Q: What surface of the target does this binder cover?

A: The target is 4a-hydroxytetrahydrobiopterin dehydratase from Winogradskyella. The binder, a 63-residue minibinder with two helices, covers the target's N-terminal helix and the following loop, parts of nearby strands, and the acidic C-terminal end.

Q: Here is the target sequence: MKLDDDTIEKKLLHLPEWDYYENAIHTEYEFDNFKDCFSAMSRIAFECEALNHHPNWSNEYNILKISLSTHDEDGVTIKDFKLAEAIEAIVEEEDD

And here is the starting binder: SLIALKREFRKYEKIQERGERLLEKKAGNEEDVEELMEEVMEVLKEVKKKIKKKKKKYLKELQ

Backbone model:
């Protein structure tokens, strides 16, 4: 159930830190230090298991880069947005 | 933290940029433009609330 471009761009109004390009949605988070970044990654990993959906991501020190797409659908789906929303919630809690 | 406050300001900028791009695509459809503007303003309103909250928290941390 691949989403069309207009739908994706509209949904991204509510996820301003994410961008749509190269058939995926992407973001980059900066944390205060490596420990906070790793803590966020650990919490995100638990959500990935709960949703049975996993990112293409990388970490360098306090920077976390995340790309989400659904390979089986060859595009971006609601699963990608559900995981992105869960990730945003985790990052916002780390800010508090 | 300053990083958290800066991220919220960046969200504000990003919403404005995306809103402008989306409005350009809907140019000529008055109803679609009004609907999009309301959605953009609502999202910006929520970000402004977060900016105020994070600003107060950051200033308290400096004391």
């Amino acid at each position: 159930m691949k989403l069309d471009d207009d739908t994706i761009e509209k949904k991204l109004l509510h996820l301003p830190e994410w961008d749509y390009y190269e058939n995926a949605i992407h973001t980059e988070y900066e944390f205060d230090n490596f420990k906070d970044c790793f803590s966020a990654m650990s919490r995100i990993a638990f959500e990935c298991e709960a949703l049975n959906h996993h990112p293409n991501w990388s970490n360098e020190y306090n920077i976390l880069k995340i790309s989400l797409s659904t390979h089986d659908e060859d595009g971006v789906t609601i699963k990608d947005f559900k995981l992105a929303e869960a990730i945003e919630a985790i990052v916002e809690e780390e800010d508090d | 933290s300053l990083i958290a406050l800066k991220r919220e300001f960046r969200k504000y900028e990003k919403i404005q940029e995306r809103g402008e791009r989306l409005l350009e695509k809907k140019a000529g459809n008055e109803e679609d433009v009004e609907e999009l503007m309301e959605e953009v303003m609502e999202v910006l309103k929520e970000v402004k609330k977060k900016i105020k909250k994070k600003k107060k928290k950051y200033l308290k941390e400096l004391q």

What is the evidence for each trial?

A: All structures and outcomes come from computation, with nothing measured in the laboratory. Each trial is compared with the baseline, the best design up to that point.

Q: The first edit is K14->R, in the binder's first helix. The lysine rests against target P16 and forms a salt bridge with D19. What happens?

A: Predicted binding is about the same. Arginine keeps those contacts and adds a hydrogen bond to the P16 backbone, while other contacts are gained and lost, perhaps cancelling out. The starting design remains the baseline.

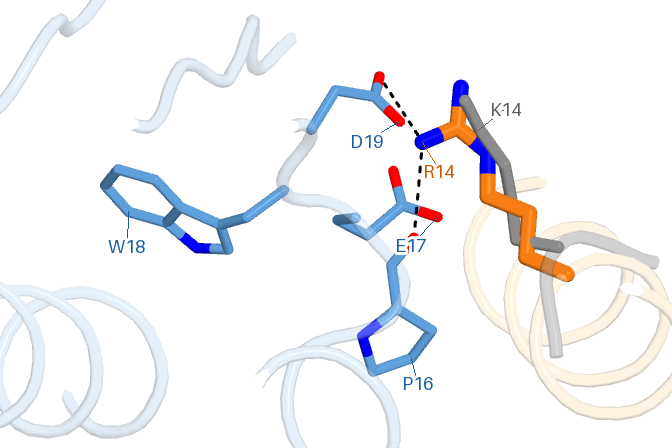
K14->R beside target P16, E17, W18 and D19, with the old side chain gray, the new one orange and target residues blue. Here and below, any dashes link polar atoms that lie close in one sampled model; a bond that most other predictions lack is treated as absent in the text.

Q: What about K14->E, R18->P and L22->H together? Along that same helix, R18 pairs with target E9 and D19 and touches L12, L13 and the W18 backbone, while L22 grazes target E9.

A: The modelled interaction gets far weaker, and the edits are dropped. There is no reliable placement from which to read contacts. Glutamate could repel target D19, and proline could disrupt the helix, but their effects cannot be separated.

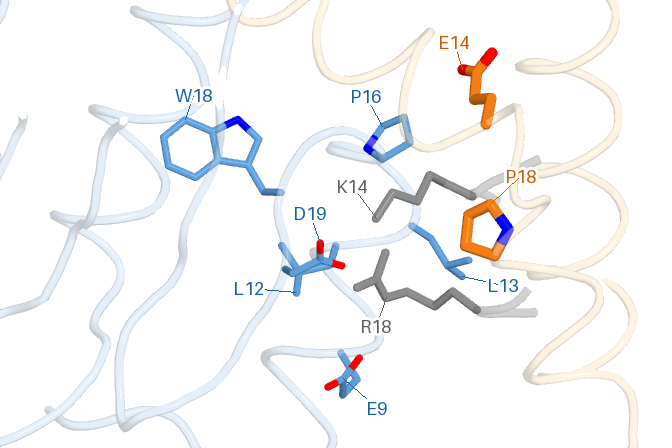
R18->P and K14->E, overlaid on the baseline's pose, near target E9, L12, L13, P16, W18 and D19.

Q: In the second helix, V43 leans on target H14. What does V43->L do?

A: This variant is predicted to bind more tightly and becomes the baseline. Leucine reaches target L13 as well as H14, so the longer nonpolar side chain probably fills the space against that helix better. Other contacts shift too, with binder L22 now meeting target K10.

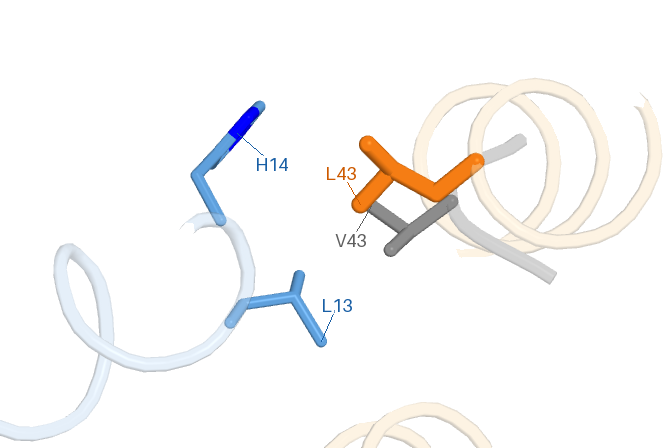
V43->L with target L13 and H14.

Q: Binder R18 now hydrogen-bonds to the backbone of target L12, L15 and W18, touches L12 and P16, and pairs with D19. How does R18->I fare?

A: The modelled interaction holds steady, so the baseline keeps R18. Isoleucine gives up the polar contacts and sits against target L12, L13 and P16. Covering that nonpolar patch may make up for what is lost.

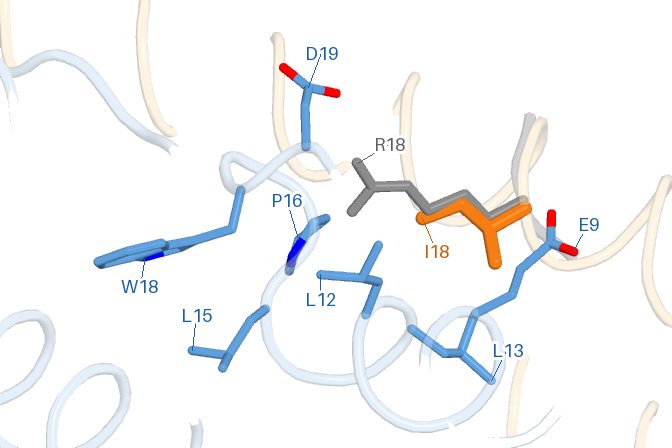
R18->I among target E9, L12, L13, L15, P16, W18 and D19.

Q: Next come E39->T, V47->T and K54->R, all in the second helix. E39 pairs with target K10, touches L13 and hydrogen-bonds to H14. V47 has no consistent contact, and K54 pairs with target E92 and D95. What is the result?

A: The variant is predicted to bind far more weakly and is set aside. Its position on the target is uncertain. Threonine is shorter than glutamate and uncharged, so losing the link to target K10 is plausible, though any of these edits could contribute.

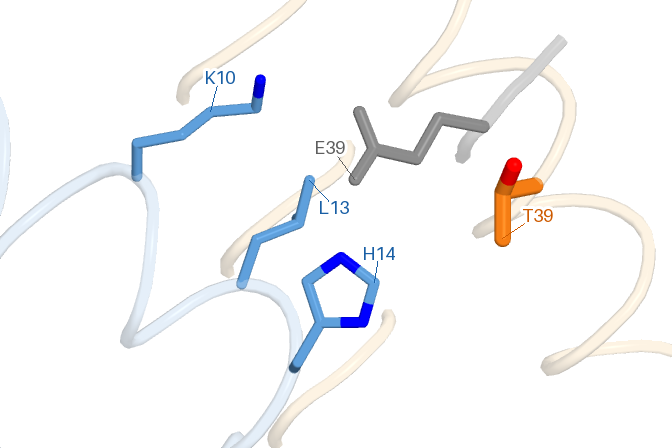
E39->T, overlaid on the baseline's pose, with target K10, L13 and H14.

Q: Late in the second helix, K53 forms a salt bridge with target D96. What about K53->Y?

A: Predicted binding hardly moves, and the baseline stays. Tyrosine only brushes D96. A salt bridge to the target's last residue may be too exposed and mobile to add much.

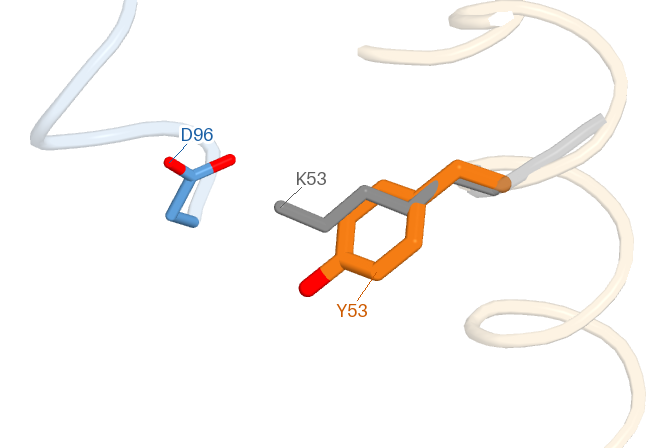
K53->Y next to target D96.

Q: Now K14->R returns with A27->K and D32->E. Binder K14 still meets target P16 and D19, while binder A27, in the loop, and D32, in the second helix, have no regular partners. How does the combination do?

A: The modelled interaction gets stronger, and all three edits join L43 in the baseline. R14 again adds a hydrogen bond to the target P16 backbone, while binder K27 and E32 make no lasting contact. Since K14->R alone is neutral in the starting design, the contacts do not explain the gain, and no single edit earns the credit.

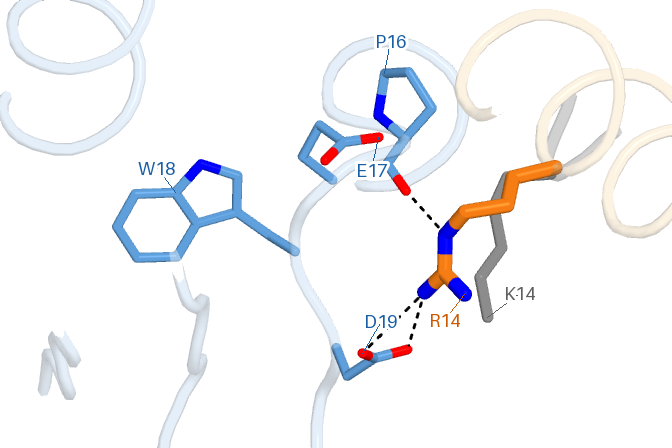
K14->R with target P16, E17, W18 and D19.

Q: K26, at the end of the first helix, has no persistent contact. What does K26->H change?

A: Expected binding is essentially unchanged, so K26 stays. Histidine skims target D6 and K10. The salt bridge to K10 passes from binder E39 to binder E32, possibly an even exchange.

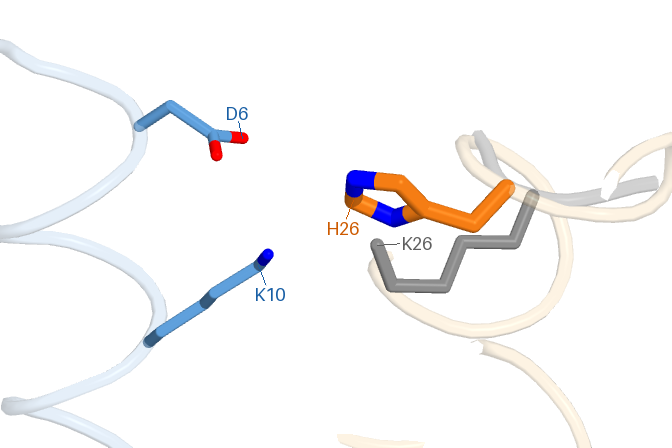
K26->H near target D6 and K10.

Q: In the first helix, K11 lies along target P16 and E17 and forms salt bridges with E88 and E92. What happens with K11->Q?

A: It is predicted to bind more weakly and is not kept. Glutamine still lies against P16 and E17, but the salt bridges disappear, as does binder R7's hydrogen bond to the target E30 backbone. This suggests that positive charge matters here, facing the target's acidic helix.

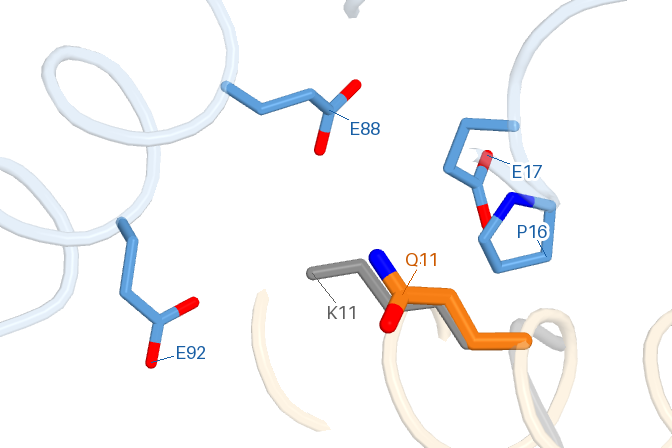
K11->Q with target P16, E17, E88 and E92.

Q: And R14->F, replacing the arginine that contacts target P16 and pairs with D19?

A: The modelled interaction weakens, so arginine stays. Phenylalanine rests on target P16 and E17 but cannot supply the salt bridge or backbone hydrogen bond. Its nonpolar contact apparently does not repay that loss, although neighbouring contacts also rearrange.

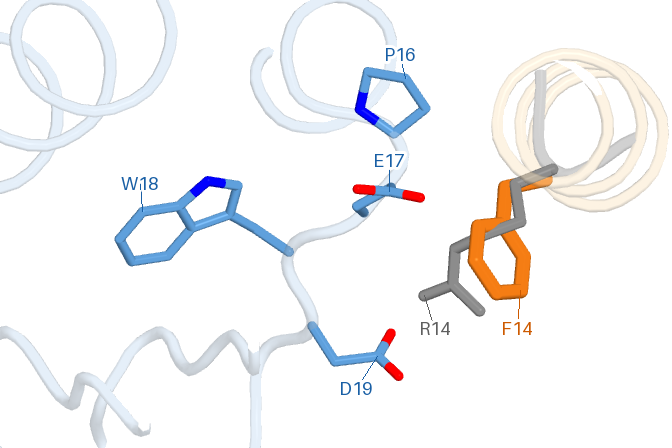
R14->F beside target P16, E17, W18 and D19.

Q: The next binder residue, I15, also sits against target P16. What about I15->V?

A: There is no appreciable change in predicted binding, and the baseline keeps I15. Valine still reaches P16, so the extra carbon of isoleucine seems dispensable.

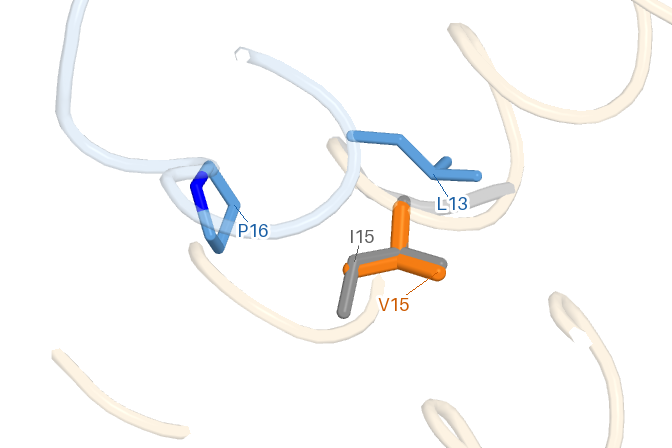
I15->V with target L13 and P16.

Q: Suppose K11->Q comes with K53->R and K54->R. These lysines pair with target acids: K11 with E88 and E92, K53 with D96, and K54 with E92 and D95. What follows?

A: This combination is predicted to bind more weakly and is discarded. Q11 again lacks its salt bridges, R53 has no stable partner, and R54 shifts to pair with target D96 while contacting D95. K11->Q could account for the decline, given its effect alone, and the arginines do not rescue it.

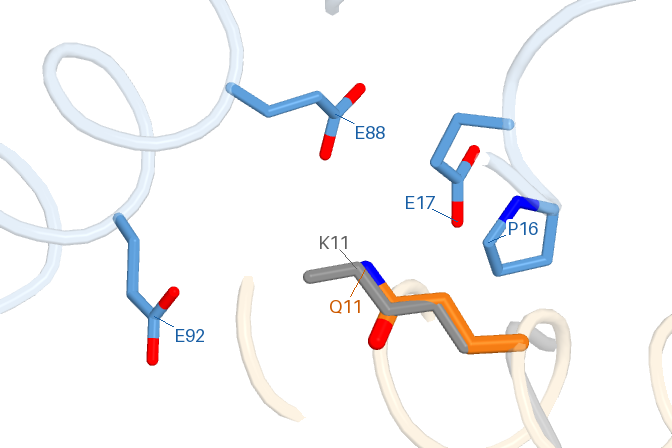
K11->Q near target P16, E17, E88 and E92.

Q: L23, in the first helix, makes no sustained contact with the target. How does L23->I fare?

A: The modelled interaction is about as strong as before, and L23 remains. Isoleucine also stays clear of the target. Binder K50 loses its salt bridge to target E92, suggesting that this pairing is not essential.

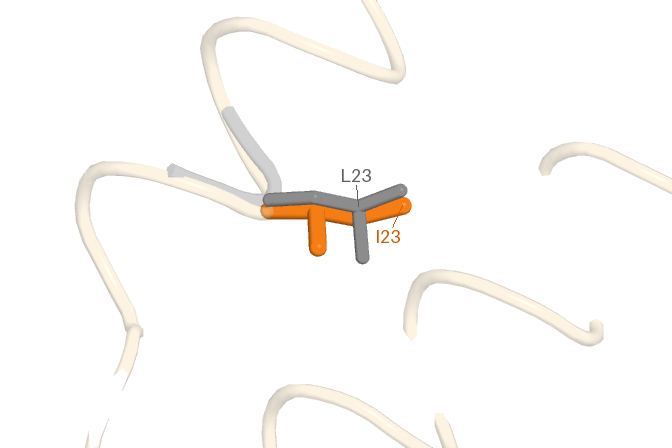
L23->I, with no target residue close enough to be drawn.

Q: What about E8->M, K25->R and L43->F? In the first helix, E8 sits near the like charge of target E92, and K25 pairs with target D6 and E9. Binder L43 touches target L13 and H14.

A: Predicted binding is much weaker, and none of these is kept. M8 removes the like-charge pairing but makes no regular contact, R25 pairs only with target D6, and F43 keeps target H14 but loses L13. Binder K11 also loses its bridge to target E92, and K54 trades target E92 and D95 for D96. The cost may be spread over several of these changes.

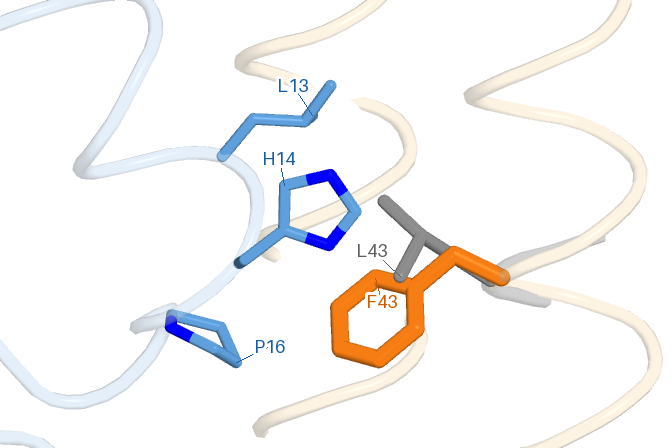
L43->F with target L13, H14 and P16.

Q: Another trial combines R7->H, R14->A and E39->D. In the first helix, R7 touches target E17, bonds to the E30 backbone and pairs with D95. R14 engages target P16 and D19, and E39 engages target K10 and H14. What is predicted?

A: The modelled interaction becomes far weaker, leaving the baseline as it is. No dependable arrangement of the complex emerges. Each edit shortens a side chain that makes polar contacts, so lost reach and charge are likely causes, but the blame cannot be divided.

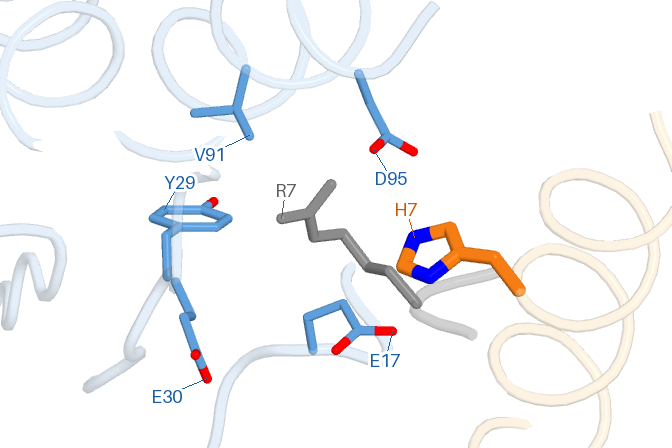
R7->H among target E17, Y29, E30, V91 and D95.

Q: What does L43->F do alone, where leucine meets target L13 and H14?

A: The binder is predicted to bind more weakly, so leucine stays. The ring contacts target H14 and P16 but leaves L13, suggesting that shape matters more than bulk. The decline is smaller than when E8->M and K25->R accompany it, so those edits probably add a cost in that combination.

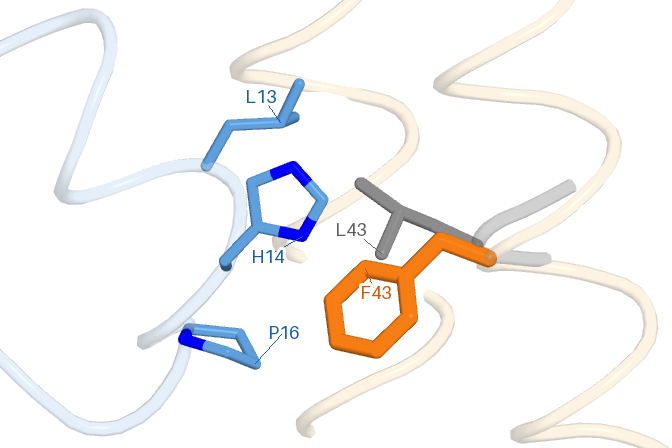
L43->F beside target L13, H14 and P16.

Q: Now take V40->I, K50->R and K53->R, in the second helix. V40 touches target L13, while K50 and K53 pair with target E92 and D96 respectively. How do they do?

A: Predicted binding stays level, and the baseline is retained. I40 still touches target L13, and R50 only grazes E92, but R53 pairs with both E92 and D96. One basic side chain may be covering for the other.

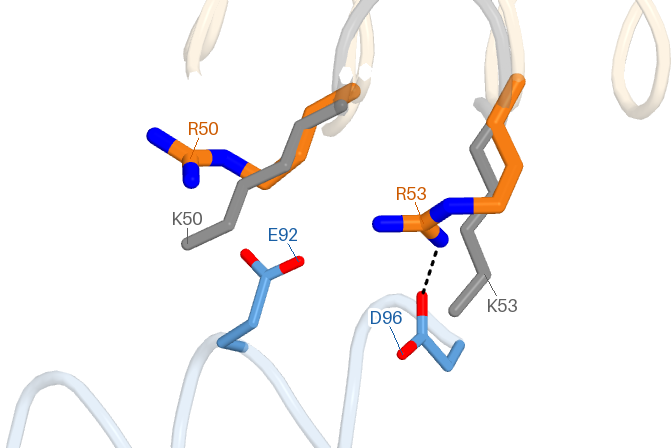
K53->R and K50->R with target E92 and D96.

Q: What if L43->Q replaces the leucine lying against target L13 and H14?

A: The modelled interaction gets weaker, and the edit is rejected. Glutamine keeps H14 but loses L13. Binder L22 also loses target K10 and L13, and binder E39 loses its salt bridge to K10. A polar amide seems a poor partner for this largely nonpolar spot.

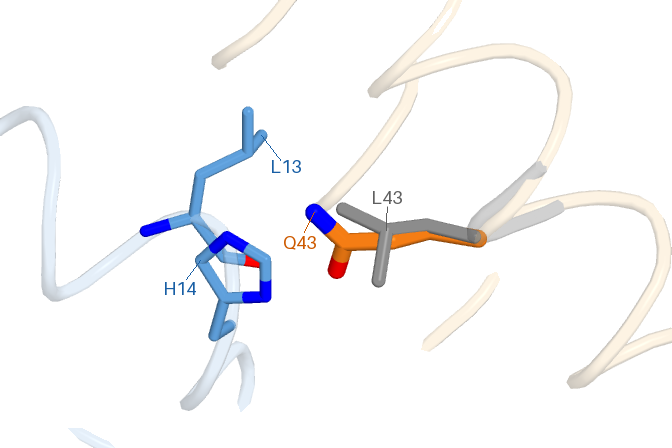
L43->Q with target L13 and H14.

Q: And L43->S, starting from those same leucine contacts?

A: That variant is predicted to bind far more weakly, so L43 stays. Serine scarcely reaches target L13 or H14. Binder L22 again loses its contacts, and E39 loses its hydrogen bond to target H14. Being both small and polar, serine probably leaves the space unfilled and unsettles its neighbours.

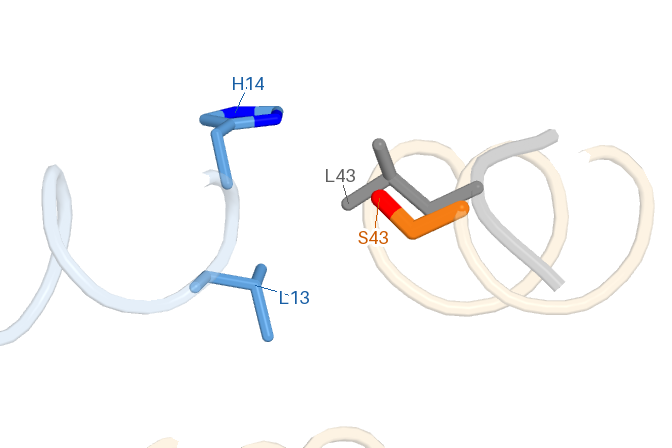
L43->S near target L13 and H14.

Q: Which design is best overall?

A: It is the one carrying V43->L, K14->R, A27->K and D32->E. It is predicted to bind more tightly than the starting design, and its interface is modelled with confidence.

Its sequence is: SLIALKREFRKYERIQERGERLLEKKKGNEEEVEELMEEVMELLKEVKKKIKKKKKKYLKELQ

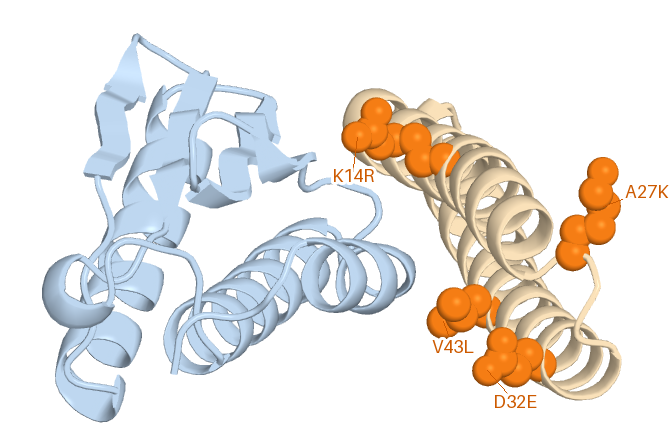
The whole final complex, with the target pale blue, the binder pale orange and side chains that differ from the start as orange spheres.

Q: So what does this target want from a binder?

A: The predictions favor a well-fitted nonpolar contact at target L13 and H14, together with positive charges facing the target's acids. At binder position 43, leucine does best among the residues tried: valine seems too short, phenylalanine the wrong shape, and glutamine and especially serine poor polar substitutes. Position 11 favors lysine, reaching target E88 and E92, and position 14 favors arginine or lysine, beside target P16 and D19.

Binder R7, E39 and K54 look worth preserving for their salt bridges, though the evidence comes only from combined edits. There is more freedom at position 18, which accepts arginine or isoleucine, and at 15, 23, 26 and 53, where the single edits tried make little predicted difference.

The predictions argue against removing the positive charge at 11 or 14, or putting a small, polar or aromatic residue at 43. Proline within the first helix is also best avoided, on general chemical grounds.